Nanobody substitutions at the surface of YlqD

The target is the protein YlqD, possibly a single domain of it. The site under study combines helices with neighbouring strands and loops, and mixes hydrophobic and charged side chains. The binder is a 126-residue nanobody. All structures and binding effects here come from computer prediction, and none has been measured.

Target sequence: MQIIKKVLIKQIVTEKSKEKLRNSFNDHKKRLEQECQQLRFEQRKLENKRNMSKQELSQRFQQEIKNRKEKMKLVDFKIEQLDILETGSEITEKEVEALVEVKEGSHWDKIMEESAIVIEDDVVTRIDE

Starting nanobody: EVQLVESGGGLVQPGGSLRLSCAASGRTDSIDIMAWFRQAPGQEREFVAGIDWKGDYTLYADSVRGRFTNSRDNSKNTLYLQMNSLRAEDTAVYYCAADTEASEYLMNNPKAFEYWGQGTLVTVSS

The two are predicted to dock like this:
Amino acid sequence: MQIIKKVLIKQIVTEKSKEKLRNSFNDHKKRLEQECQQLRFEQRKLENKRNMSKQELSQRFQQEIKNRKEKMKLVDFKIEQLDILETGSEITEKEVEALVEVKEGSHWDKIMEESAIVIEDDVVTRIDE
Amino acid sequence: EVQLVESGGGLVQPGGSLRLSCAASGRTDSIDIMAWFRQAPGQEREFVAGIDWKGDYTLYADSVRGRFTNSRDNSKNTLYLQMNSLRAEDTAVYYCAADTEASEYLMNNPKAFEYWGQGTLVTVSS
């Protein structure tokens, strides 16, 4: 007779997985830098075309640039925290369900004991049953 | 540009249950992760449970695993925390947090979250 049991998916932190995520964070920061450059360009364009108050324009664009710079600081913090994370550590990312065989003579406590699948760079490297 | 509002806190006896809600509004299509944190008086804010908003991955602190369940309702942009078998040590202000960049390795770090709710108090006492 088969029943459903919870299984943990644990991921091993590797230099490869950290580098992939670091690259994603750096790409996001680059996009934020580009947005800041676009905002400065648009500000200059509007200041040259109209007799609008430079003070009002500066305040609006400075707030938008400030928002992007604050997001860049958060991205920098995430990179720093990622660099501190120890390679080889396990993190639990997901619970999934698996079918488990139950027979006469089975030890119930062992059947219901939490099982884990350990993944390293998308490869199952260990199964803790 | 993302706003989070928690509700559902209250007074409950040990062994009881509560369900917390966190309603998200604003630019909710940009949310990649959400999490629950809690803070007891005189203590640092600690991770309770998190979810990868788009991938359905969940993570629980060891202290709540098996007792608390995260779930979500995307039609209402709402994260739920079902808390069962409550204990006195679960007494805290519970905060909802969100971030717009997927970071499953940092989901348990409160400093990695840009958006925060105001909190809802859960008190477990006899």

Numbering runs sequentially along each chain, without an antibody scheme. Each mutant is made from, and compared with, the best design so far, called the current lead.

1. Binder Glu101, in CDR3, has no contacts we can assign, because the starting design has no reliable docked position. Would Glu101Leu tighten or loosen the grip on the target? Result: Tighten it, by prediction, and this mutant becomes the current lead. Leu101 rests against target Phe25 and His28. Its nonpolar side chain plausibly suits these rings and helps the loop settle.

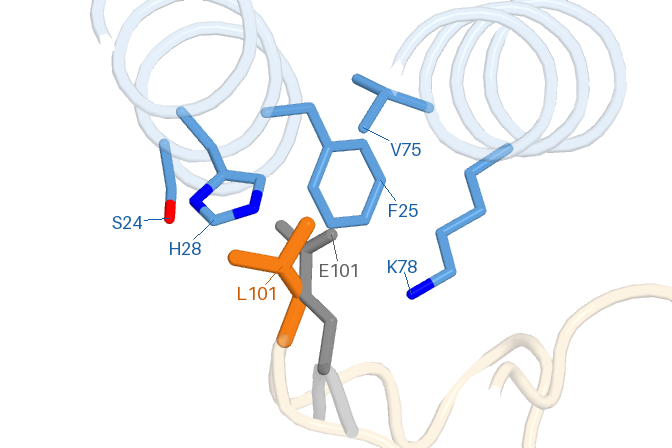
Glu101Leu, with the old side chain gray, the new one orange, and target residues including Phe25, His28 and Val75 blue. Only one of the repeated predictions is pictured each time, with dashes for its possible hydrogen bonds; only those that persist from model to model count as bonds in the text.

2. Binder Glu104, also in CDR3, only grazes target Ile91. Is binding preserved, improved or reduced following Glu104Tyr? Result: Predicted binding improves, and the substitution is carried forward. Tyr104 also just grazes Ile91, so its own contacts do not explain the gain. A shift in docking may contribute: binder Tyr57 gains target Leu8 and Glu95, and binder Leu101 gains Lys78, while binder Tyr105 leaves Val13 and Ser17.

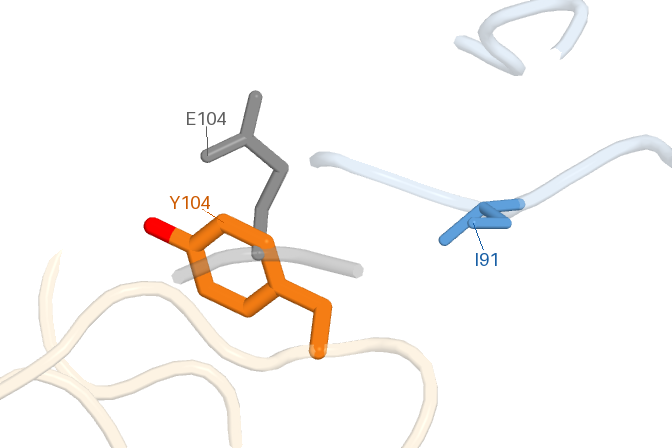
Glu104Tyr beside target Ile91.

3. Binder Tyr105, in CDR3, packs against target Phe25, Gln81, Leu82, Leu85 and Ile91, and hydrogen-bonds to the Lys78 backbone. Does Tyr105Gln cost us anything in binding? Result: Yes, a large loss is predicted, and the current lead stays. The mutant no longer docks convincingly. Glutamine can form hydrogen bonds, but probably cannot replace a broad ring in this mostly hydrophobic patch.

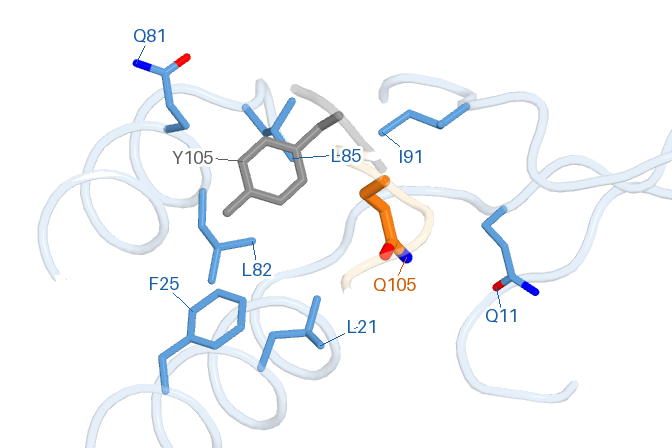
Tyr105Gln among target Phe25, Gln81, Leu82, Leu85 and Ile91.

4. Binder Ala112, late in CDR3, lightly brushes target Leu74, Phe77 and Lys78. Is the Ala112Tyr mutant affinity-enhancing, affinity-reducing or neutral? Result: Strongly affinity-reducing in the model, so it is dropped. No dependable binding position remains. There may be too little room for a ring beside this helix, or the loop may need a small residue to keep its shape.

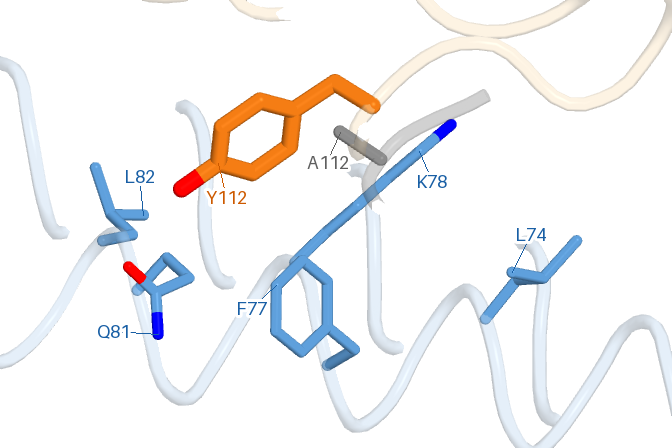
Ala112Tyr near target Leu74, Phe77 and Lys78.

5. Binder Tyr57, in CDR2, lies against target Leu8, Thr92, Lys94 and Glu95. Would Tyr57Ser tighten or loosen the grip? Result: It is predicted to tighten it, giving a new current lead. Ser57 keeps only Lys94, and binder Leu101 and Ser103 lose packing against target Lys78. However, binder Thr58 now makes a backbone-to-backbone hydrogen bond with target Glu95, and framework Arg65 forms salt bridges with target Glu95 and Glu114. Removing the ring probably lets CDR2 draw closer to the strand.

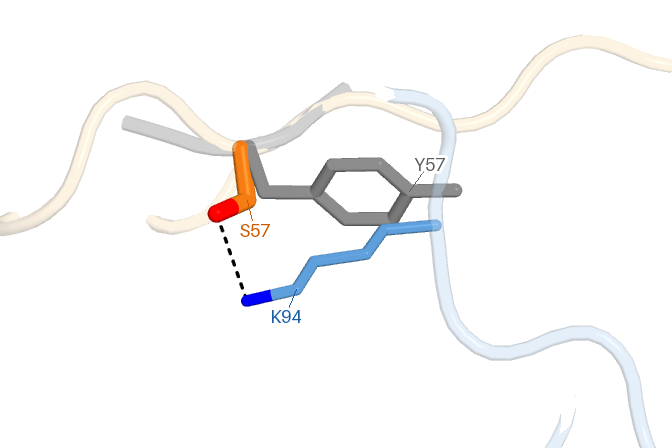
Tyr57Ser near target Lys94, with the old binder laid onto the new pose.

6. Binder Ser103, in CDR3, hydrogen-bonds to target Lys78. Is binding preserved, improved or reduced following Ser103Thr? Result: Preserved, according to the model, and the current lead keeps serine. Thr103 loses that bond and only skims Phe25 and Lys78. Binder Leu106 gains target Phe77, while binder Tyr105 loses Leu21 and Phe25. These changes may cancel, and the hydrogen bond appears dispensable.

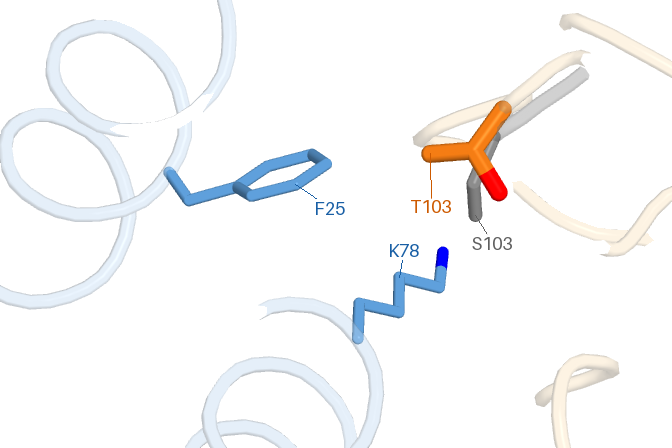
Ser103Thr beside target Phe25 and Lys78.

7. In the current lead, binder Tyr105 sits against target Leu21, Phe25, Gln81, Leu82 and Leu85, still bonded to the Lys78 backbone. Does Tyr105Gln cost us anything now that position 57 is serine? Result: Yes, predicted binding again falls sharply, and tyrosine stays. This time the mutant docks, but Gln105 reaches only Leu85 and Ile91. The new CDR2 and framework contacts apparently cannot make up for the missing ring.

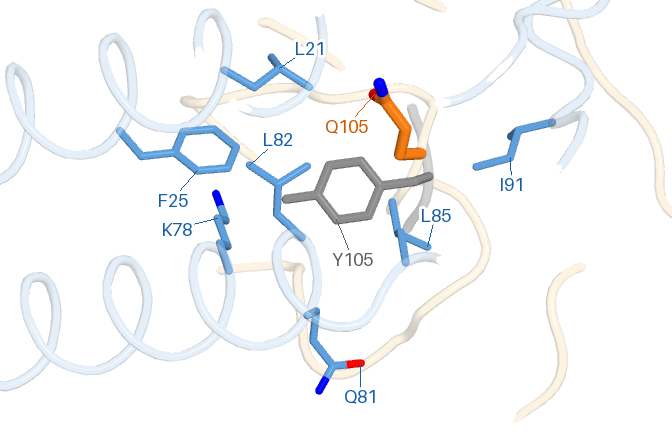
Tyr105Gln with target Leu21, Phe25, Lys78, Gln81, Leu82, Leu85 and Ile91.

8. Binder Ala102, in CDR3, makes only glancing contact with target Lys78. How should we classify the effect of Ala102Leu on affinity? Result: Neutral by prediction, and it is not adopted. Leu102 scarcely meets Phe25, while binder Tyr105 adds target Ile91. The extra hydrophobic surface probably finds little to bury itself against.

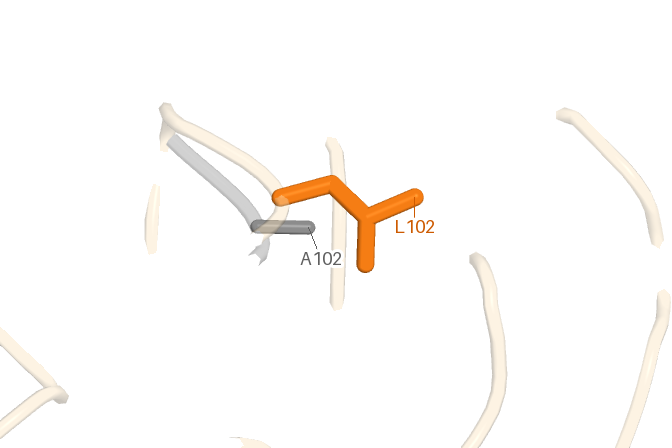
Ala102Leu, with no target residue close enough to draw.

9. Binder Tyr105 combines packing against the target helices with its hydrogen bond to the Lys78 backbone. Would Tyr105Phe, which removes only the hydroxyl, tighten or loosen the grip? Result: Neither, the model suggests, so the current lead stands. Phe105 loses the hydrogen bond, keeps Leu21, Phe25, Gln81, Leu82 and Leu85, and adds Ile91. Read alongside the glutamine mutants, this points to the ring as the part that matters.

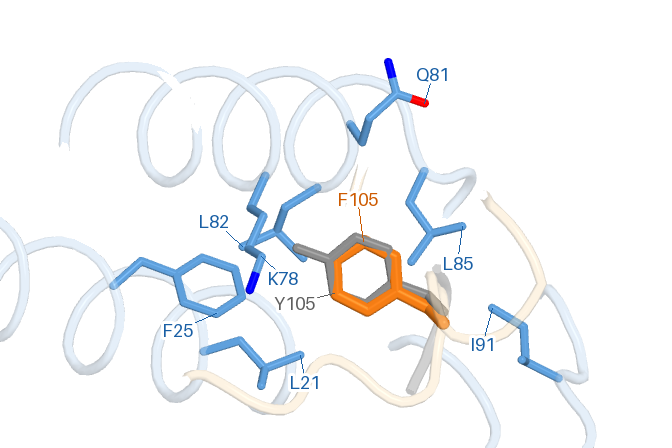
Tyr105Phe among target Leu21, Phe25, Gln81, Leu82, Leu85 and Ile91.

10. Binder Asp99, at the start of CDR3, forms a salt bridge with target Lys78. Is binding preserved, improved or reduced following Asp99Ser? Result: Predicted binding is preserved, and Asp99 is retained. Ser99 hydrogen-bonds to Lys78, which also gains packing from binder Ser103 and a hydrogen bond from the binder's Ala112 backbone. Binder Tyr105 trades target Leu21 for Ile91, and binder Glu114 leaves target Lys71. Uncharged polar partners seem sufficient for Lys78.

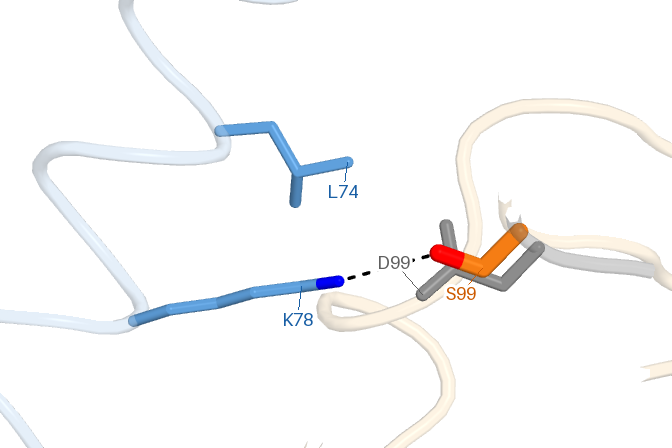
Asp99Ser near target Leu74 and Lys78.

11. Binder Leu101 packs against target Phe25, His28 and Val75, and its backbone hydrogen-bonds to Lys78. Does the reversion Leu101Glu cost us anything? Result: No cost is predicted, though without a gain the current lead keeps leucine. Glu101 loses Val75 but retains Phe25 and the backbone bond, and it hydrogen-bonds to His28. A polar contact may offset the lost packing. Leucine's early advantage thus seems to depend on the rest of the interface.

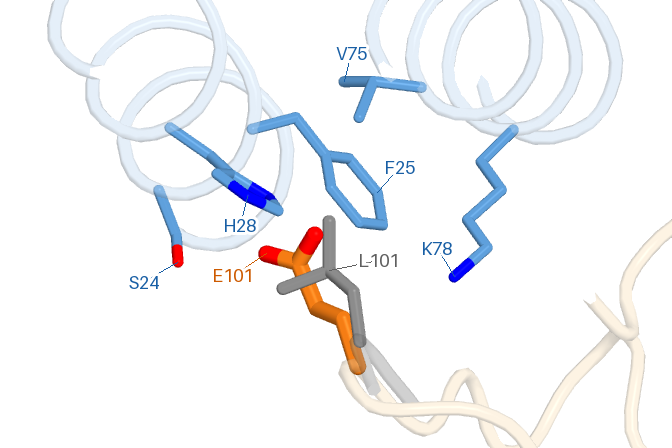
Leu101Glu beside target Phe25, His28, Val75 and Lys78.

12. Binder Leu59, in CDR2, rests on target Thr92 and Lys94. Is Leu59Val affinity-enhancing, affinity-reducing or neutral? Result: Affinity-reducing, as modelled, and leucine stays. Val59 keeps both partners, but CDR3 shifts. Binder Tyr105 exchanges target Phe25, Lys78 and Gln81 for Val13 and Ser17, and binder Ser103 meets target Leu21. The shorter side chain may tilt the nanobody, drawing the ring away from its patch.

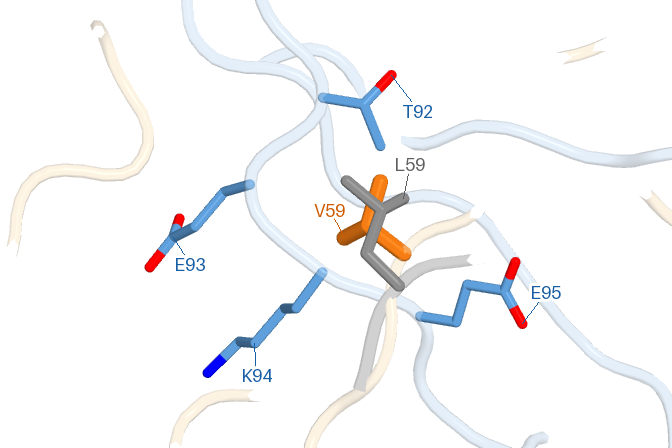
Leu59Val beside target Thr92, Glu93, Lys94 and Glu95.

13. Binder Leu101 touches target Phe25, His28 and Val75 through its side chain, and Lys78 through its backbone. Would Leu101Gly tighten or loosen the grip? Result: The prediction is a looser grip, and the mutant is set aside. Gly101 has only a faint contact with Lys78. Binder Tyr105 gains target Ile91, but binder Arg65 loses its salt bridge to target Glu114. Unlike leucine or glutamate, glycine has no side chain to reach Phe25 and His28, and it may also make the loop too flexible.

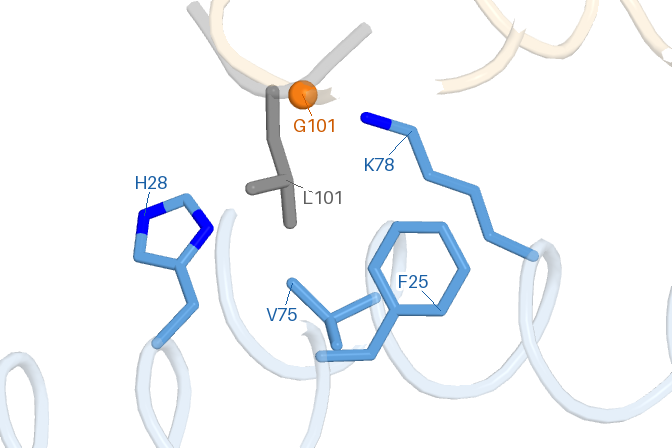
Leu101Gly with target Phe25, His28, Val75 and Lys78.

14. Binder Asp32, in CDR1, has no lasting contact with the target. Is binding preserved, improved or reduced following Asp32Tyr? Result: Reduced in the prediction, so the current lead is unchanged. Tyr32 makes no lasting contact either, which suggests an indirect effect. Binder Arg65 loses target Glu114, and binder Leu101 loses its backbone bond to target Lys78. New packing of binder Leu101 and Ser103 against Lys78, and a hydrogen bond from binder Tyr115 to target Lys71, apparently do not compensate.

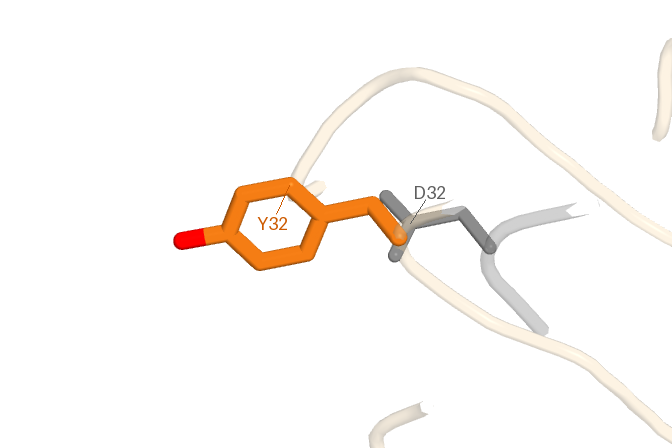
Asp32Tyr, with no target residue near enough to be shown.

15. In the current lead, binder Tyr104 lies across target Gln11, Ile91 and Glu93. Does Tyr104Lys cost us anything? Result: Yes, computed binding weakens, and Tyr104 remains. Lys104 keeps Gln11 and Glu93, without forming a salt bridge, and loses Ile91. Binder Tyr105 moves from target Phe25, Lys78 and Gln81 toward Val13, Ser17 and Ile91. A ring at 104 may cover the strands better than either charged side chain tried, helping to hold its neighbour in place.

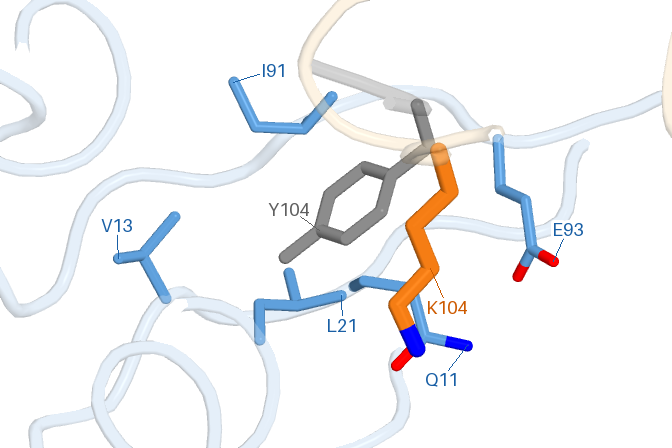
Tyr104Lys near target Gln11, Ile91 and Glu93.

The best design overall carries Tyr57Ser, Glu101Leu and Glu104Tyr. It is predicted to bind far better than the start, with moderate confidence in the modelled interface.

Final nanobody: EVQLVESGGGLVQPGGSLRLSCAASGRTDSIDIMAWFRQAPGQEREFVAGIDWKGDSTLYADSVRGRFTNSRDNSKNTLYLQMNSLRAEDTAVYYCAADTLASYYLMNNPKAFEYWGQGTLVTVSS

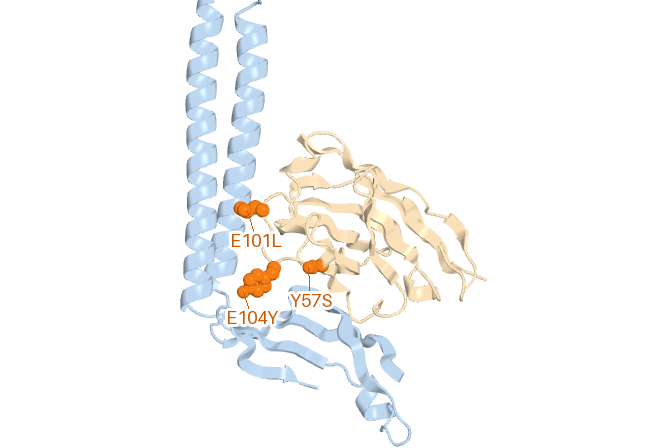
The final complex, with the target pale blue, the binder pale orange, and side chains that differ from the start as orange spheres.

For this target, the predictions favor an aromatic ring at binder position 105, tyrosine or phenylalanine, against target Leu21, Phe25, Gln81, Leu82 and Leu85. They favor tyrosine at 104, over target Ile91, and a side chain at 101 that reaches target Phe25 and His28. Leucine serves there, as does glutamate once the other substitutions are present. Target Lys78 has several polar partners, but neither the charge at binder 99 nor the hydrogen bond from 103 seems essential.

Along the target's strand, the predictions favor a small serine at binder 57 and leucine at 59. This arrangement accompanies backbone pairing from binder Thr58 and salt bridges from binder Arg65, neither of which was varied. They disfavor glutamine at binder 105, tyrosine at 112 or 32, glycine at 101, lysine at 104 and valine at 59.